Substitutions in an antibody Fv modelled against a type II secretion system F family protein

The binder covered a largely helical surface of a type II secretion system F family protein from Enterobacteriaceae. This surface combined exposed aliphatic side chains, a short loop, acidic residues and an arginine. All structures and binding changes described here came from computational prediction, and none was measured experimentally.

Target sequence: HRFHAMLLRVALIGPLICAINSARYLRTLSILQSSGVPLLDGMNLSTESLNNLEIRQRLANAAENVRQGNSIHLSLEQTAIFPPKLLYMGA

Starting Fv: VH: QVQLQQSGAELVKPGASVKLSCTPSGFSSGKLILQWVKQRPEQGLEWIGRILLILDLAKYDPKFQGKATITADTSSNTAYLQLSSLTSEDTAVYYCASTKIDRGKRIGMDYWGQGTTVTVSS VL: DIEMTQSPSSLGVSVGEKVTMSCKSSQNLYDDYYKENFLAWYQQKPGQSPKLLIYWASSRYSGVPDRFTGTGSGTDFTLTISSVKAEDLAVYYCQQDYGLHVTFGAGTKLELK

Residues were numbered sequentially along each chain, without an antibody numbering scheme. Each candidate was compared with the parent sequence, the best design up to that point, and replaced it only if predicted to be better.

The heavy-chain L52Y+L55M plus light-chain L100Y variant was predicted to lose affinity. Heavy-chain Leu52 and Leu55 had rested on target Leu32, with Leu55 also reaching Ile31, while light-chain Leu100 lay against target Asp41 and Leu45. The variant could not be placed reliably. Bulky tyrosines may have fitted these leucine sites poorly, but no substitution could be singled out.

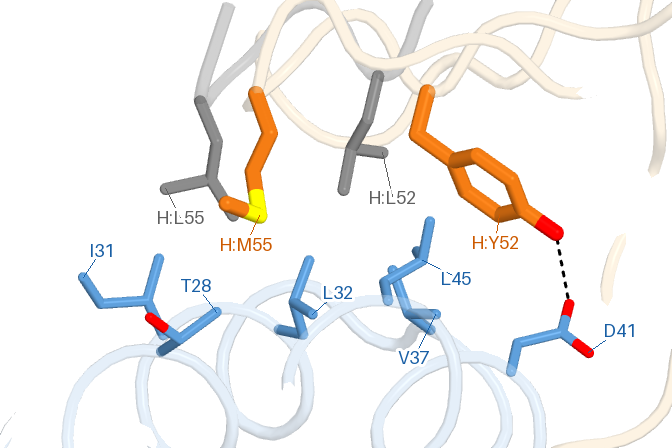
Heavy-chain L52Y+L55M near target Ile31 and Leu32, with old side chains gray, new ones orange and target residues blue. Each close-up shows one of several predicted models, with close polar atoms joined by dashes; the text counts only contacts that most of the models share.

For the light-chain G99S variant, the predicted affinity improved. Neither glycine nor serine made a consistent contact with the target, so the contacts did not explain the gain. Serine may have stiffened CDR-L3 next to Leu100. G99S entered the parent sequence.

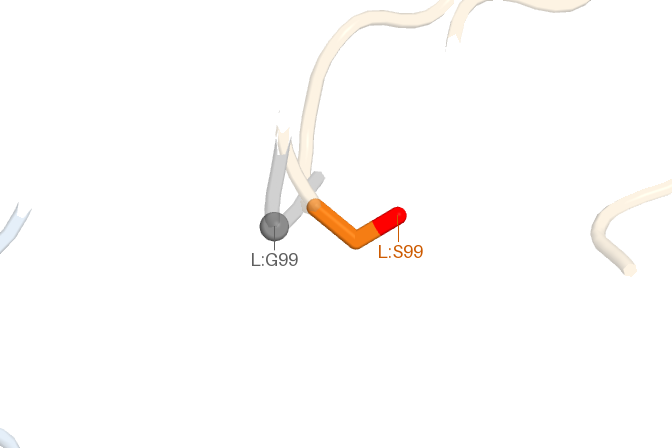
Light-chain G99S, with no target residue close enough to be drawn.

According to the prediction, heavy-chain D102N plus light-chain D32S made the binder no better or worse at holding the target. Heavy-chain position 102 had no stable contact in either form. Light-chain Asp32 had only grazed target Arg67 and Gln68, whereas Ser32 formed a hydrogen bond to the Arg67 backbone, without a net benefit. Neither substitution was retained.

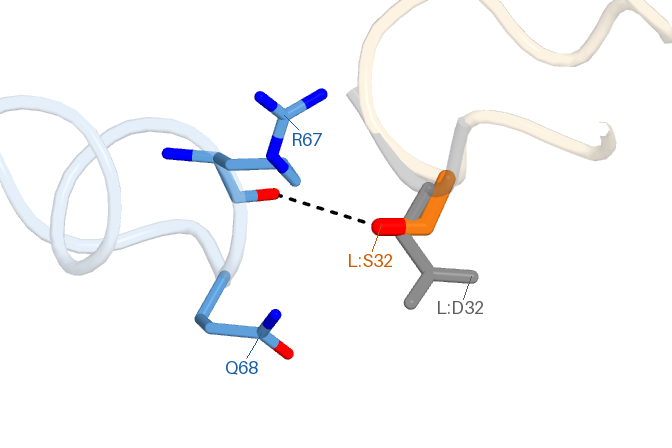
Light-chain D32S beside target Arg67 and Gln68.

The heavy-chain G30A plus light-chain L100N variant was predicted to lose much of its affinity. Heavy-chain Gly30 had lightly touched target Ser35 and Val37, and light-chain Leu100 had lain against target Leu45. No dependable pose emerged. Polar asparagine was plausibly a poor partner for a leucine, although the alanine could also have contributed.

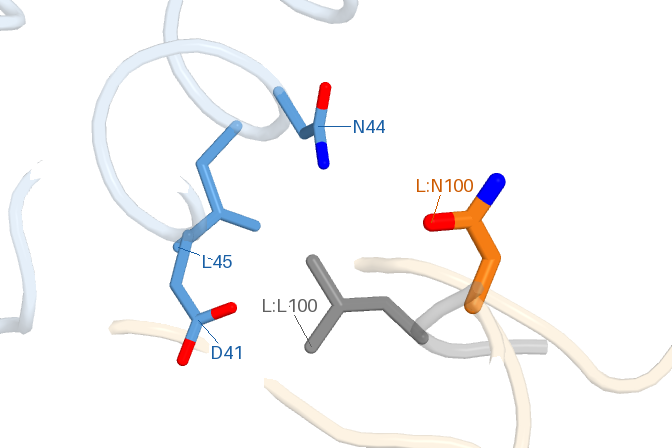
Light-chain L100N near target Asp41, Asn44 and Leu45.

For the light-chain D32S+L100S variant, the computed affinity declined. Ser32 only brushed target Arg67 this time, and Ser100 lost the contact that leucine had made with target Leu45. Removal of this hydrophobic contact was the likelier cause, though it was not tested separately.

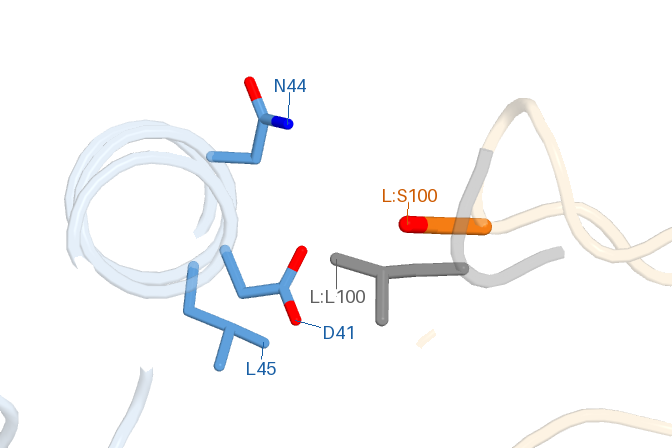
Light-chain L100S near target Asp41, Asn44 and Leu45.

According to the prediction, light-chain L100V made the binder far worse at holding the target. With valine replacing the leucine that met target Leu45, the binding mode became uncertain. This single substitution suggested that hydrophobicity alone was insufficient and that the reach and shape of leucine mattered. The contacts did not explain why valine fared worse than the serine-containing candidate.

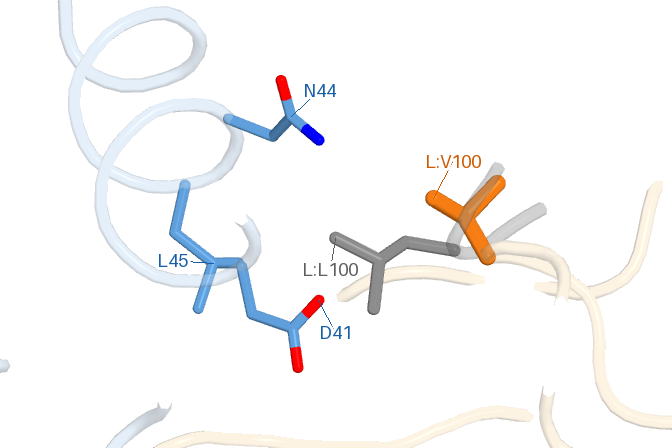
Light-chain L100V near target Asp41, Asn44 and Leu45.

The light-chain D31L variant was predicted to lose affinity. Asp31 had both lain against target Arg67 and formed a salt bridge with it, whereas leucine kept only the packing. Neighbouring light-chain Asp32 took up a salt bridge to Arg67, but this apparently did not compensate, suggesting that the acid was better placed at position 31.

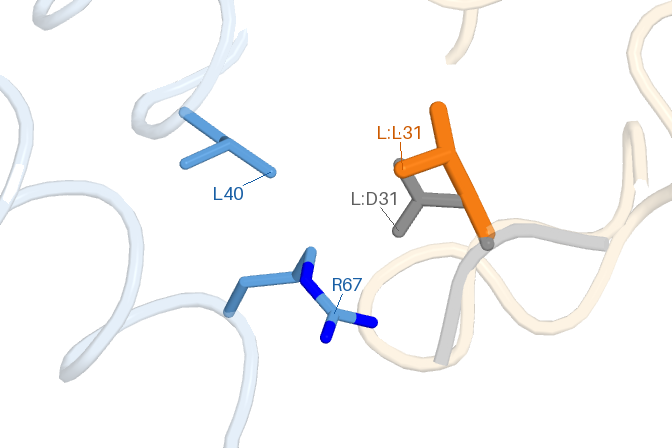
Light-chain D31L near target Leu40 and Arg67.

For the heavy-chain R50Y+I54Y plus light-chain D32Y variant, the predicted affinity fell sharply. Heavy-chain Arg50 had formed a salt bridge with target Glu48, which tyrosine could not reproduce. Heavy-chain Ile54 had skimmed target Ile31, Leu32 and Ser35, and light-chain Asp32 had skimmed Arg67 and Gln68. Without a reliable pose, charge loss could not be distinguished from crowding by the rings.

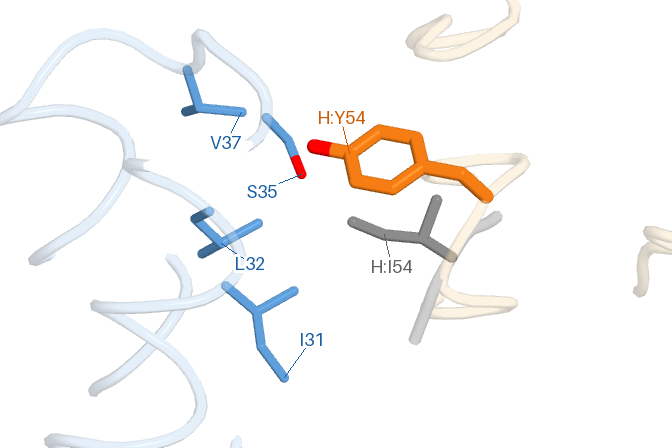
Heavy-chain I54Y near target Ile31, Leu32, Ser35 and Val37.

According to the prediction, heavy-chain G30N left the binder's hold on the target about the same. The marginal contact of glycine with target Ser35 and Val37 disappeared, and asparagine made no stable replacement, suggesting that this contact contributed little. The substitution was not retained.

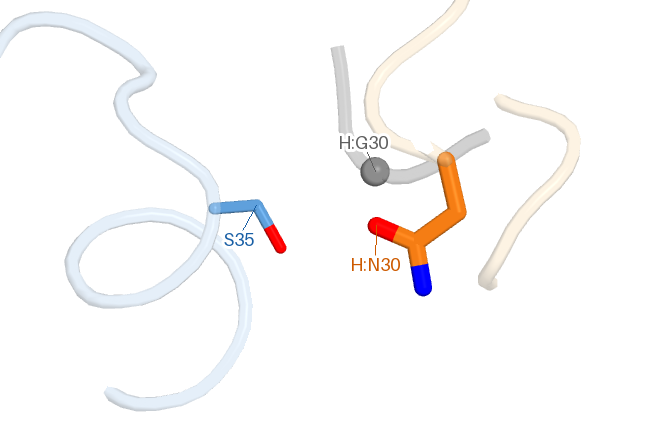
Heavy-chain G30N beside target Ser35.

The heavy-chain G30L plus light-chain D31W+Y33E variant was predicted to lose affinity heavily, and its placement was uncertain. Besides enlarging peripheral heavy-chain Gly30, it removed the acid that paired with target Arg67 and the light-chain Tyr33 ring that lay against target Leu40, Val66 and Arg67. Glutamate would be expected to suit that partly nonpolar patch poorly.

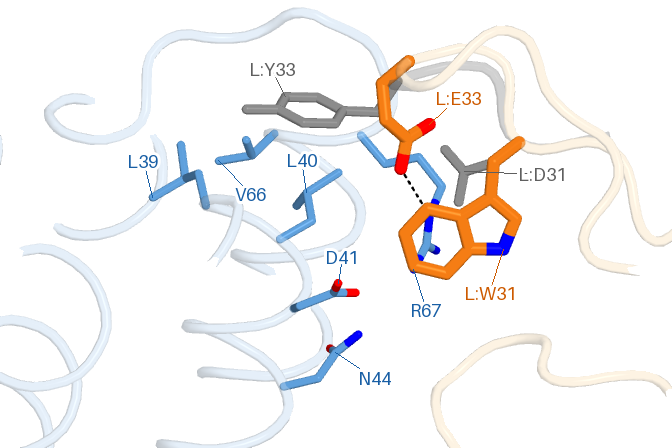
Light-chain D31W+Y33E near target Leu40, Val66 and Arg67.

For the heavy-chain G104Q plus light-chain Y98H variant, the computed affinity declined. Heavy-chain Gln104 settled against target Pro38, which glycine had hardly reached, and heavy-chain Ile54 gained packing on target Ile31. However, light-chain His98 lost the tyrosine's faint contact with target Arg67, and light-chain Tyr33 slipped off target Val66. The light-chain losses may have outweighed the heavy-chain gains.

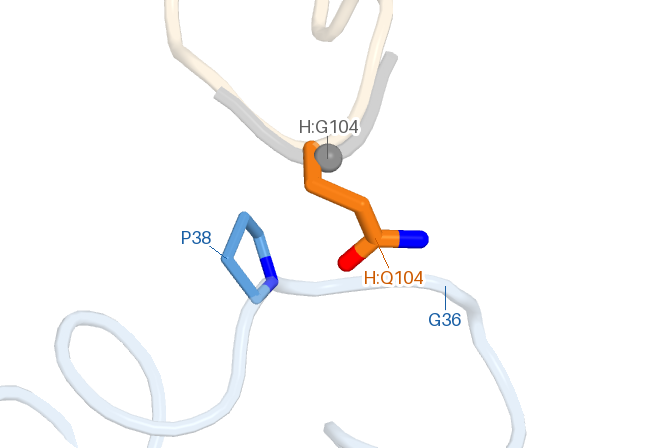
Heavy-chain G104Q near target Gly36 and Pro38.

According to the prediction, heavy-chain I54L+L57F+I101L made the binder much worse at holding the target. Ile54 had sat at the edge of target Ile31, Leu32 and Ser35, Leu57 against Glu48 and Ser49, and Ile101 against Pro38. All the replacements were hydrophobic, yet no trustworthy pose resulted, hinting that shape mattered at one or more of these sites.

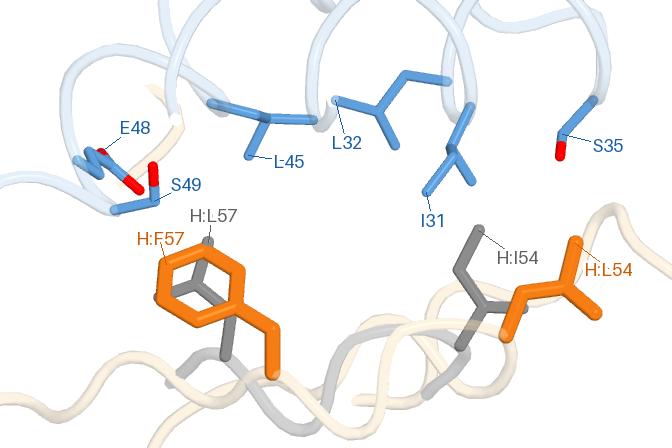
Heavy-chain I54L+L57F near target Ile31, Leu32, Glu48 and Ser49.

The heavy-chain G30S+R50W plus light-chain Y33S variant was predicted to suffer a large loss of affinity and could not be positioned with confidence. Alongside the small change at heavy-chain Gly30, tryptophan removed the charge facing target Glu48, and serine removed the ring covering target Leu40, Val66 and Arg67. Either loss could have been responsible.

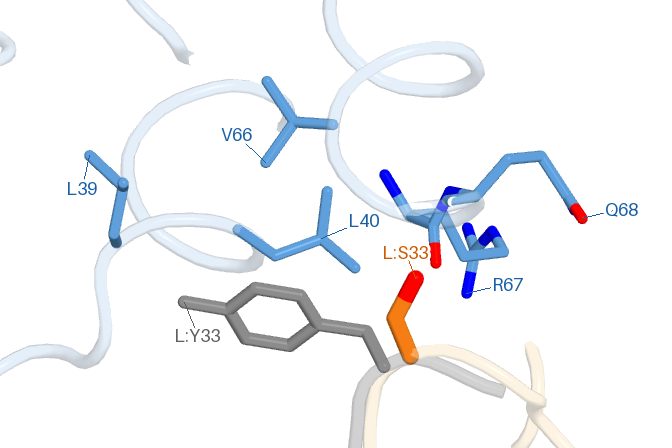
Light-chain Y33S, overlaid on the parent pose, near target Leu40, Val66 and Arg67.

For the heavy-chain R106Y plus light-chain Y33H+Y34M variant, the predicted affinity dropped steeply, leaving no reliable pose. Heavy-chain Arg106 had formed a salt bridge with target Asp41. Light-chain Tyr34 had hydrogen-bonded to the side chain and backbone of that aspartate while resting on target Pro38 and Leu40. The replacements were poorly equipped to preserve this network, and histidine offered less surface than light-chain Tyr33.

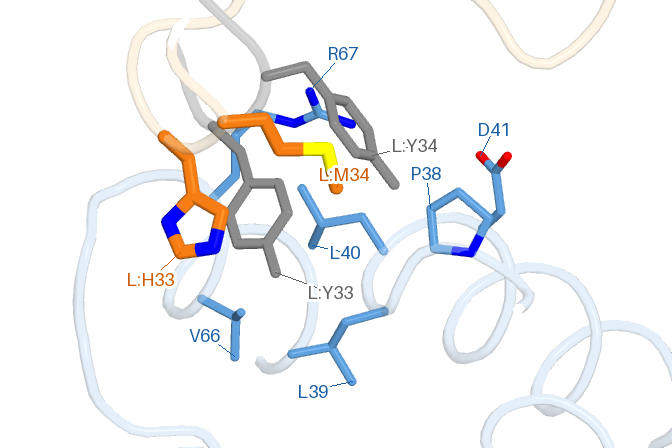
Light-chain Y33H+Y34M near target Pro38, Leu40, Asp41 and Arg67.

According to the prediction, heavy-chain R50K+L55K plus light-chain Y33F made the binder far worse at holding the target. R50K kept the charge that had faced target Glu48, and Y33F kept the ring that had covered Leu40, Val66 and Arg67, but L55K put a charge where leucine had met target Ile31 and Leu32. That mismatch was a plausible cause, although the pose was uncertain and the conservative substitutions could not be cleared.

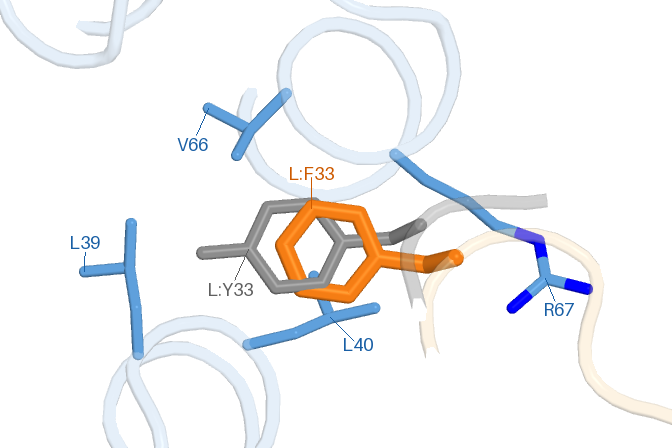
Light-chain Y33F near target Leu40, Val66 and Arg67.

The heavy-chain K31T+D102N variant was predicted to gain affinity. Thr31 lay against target Val37, whereas lysine had contacted Ser35, and Asn102 met target Gly36, where aspartate had made no stable contact. Heavy-chain Ile101 shifted from target Pro38 to Val37, and heavy-chain Lys59 gained a salt bridge with target Glu48. Neutral side chains may have let the binder settle against this uncharged loop, although D102N had brought no gain in its earlier pairing. Both substitutions entered the parent sequence.

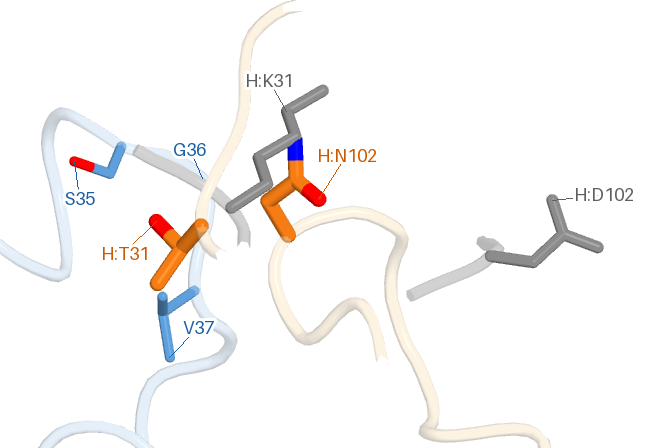
Heavy-chain K31T+D102N near target Ser35, Gly36 and Val37.

For the heavy-chain R103S plus light-chain D32S+H101S variant, the predicted affinity improved. Light-chain Ser32 replaced the aspartate's glancing contact with a hydrogen bond to the target Arg67 backbone. Heavy-chain Ser103 lost the arginine's slight contact with target Gly36, heavy-chain Thr31 left target Val37, and light-chain position 101 still had no stable contact. The same hydrogen bond had appeared earlier without benefit, so it did not explain the gain by itself. All three substitutions were carried forward.

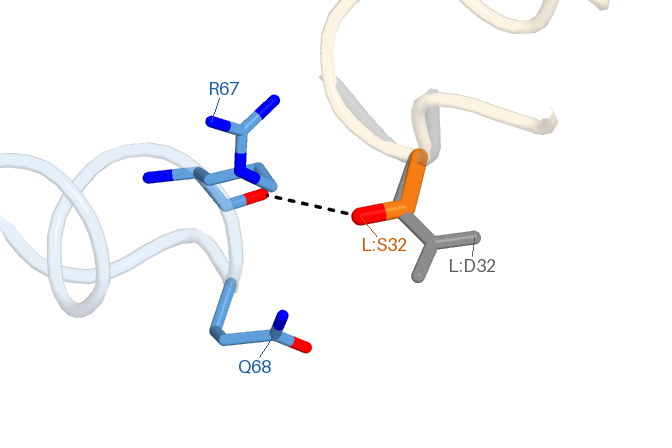
Light-chain D32S beside target Arg67 and Gln68.

The best design overall contained heavy-chain K31T+D102N+R103S and light-chain D32S+G99S+H101S. It was predicted to bind far better than the starting Fv, with moderate confidence in the modelled interface.

Final Fv: VH: QVQLQQSGAELVKPGASVKLSCTPSGFSSGTLILQWVKQRPEQGLEWIGRILLILDLAKYDPKFQGKATITADTSSNTAYLQLSSLTSEDTAVYYCASTKINSGKRIGMDYWGQGTTVTVSS VL: DIEMTQSPSSLGVSVGEKVTMSCKSSQNLYDSYYKENFLAWYQQKPGQSPKLLIYWASSRYSGVPDRFTGTGSGTDFTLTISSVKAEDLAVYYCQQDYSLSVTFGAGTKLELK

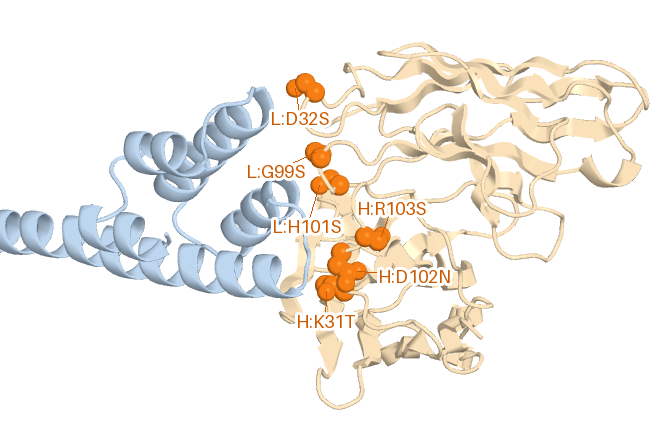
The final complex, with the target pale blue, the binder pale orange and side chains differing from the start shown as orange spheres.

The predictions favored keeping the central contacts. Single substitutions gave the clearest support for light-chain leucine at position 100 against target Leu45 and aspartate at position 31 against target Arg67. Other preferences rested on combined substitutions and modelled contacts. Target Glu48 was matched by heavy-chain Arg50 and Lys59, and target Asp41 by heavy-chain Arg106 and light-chain Tyr34. Light-chain Tyr33 covered target Leu40, Val66 and Arg67, while aliphatic heavy-chain Leu55, Leu57 and Ile101 covered target Ile31 and Leu32, Glu48 and Ser49, and Val37 and Asp41, respectively.

The predictions disfavored candidates that removed these charge pairs, shortened or enlarged the contacting leucines, or placed charge against nonpolar patches. Predicted gains came instead from small, neutral polar side chains at the rim of the interface, including those near target Gly36 and the Arg67 backbone.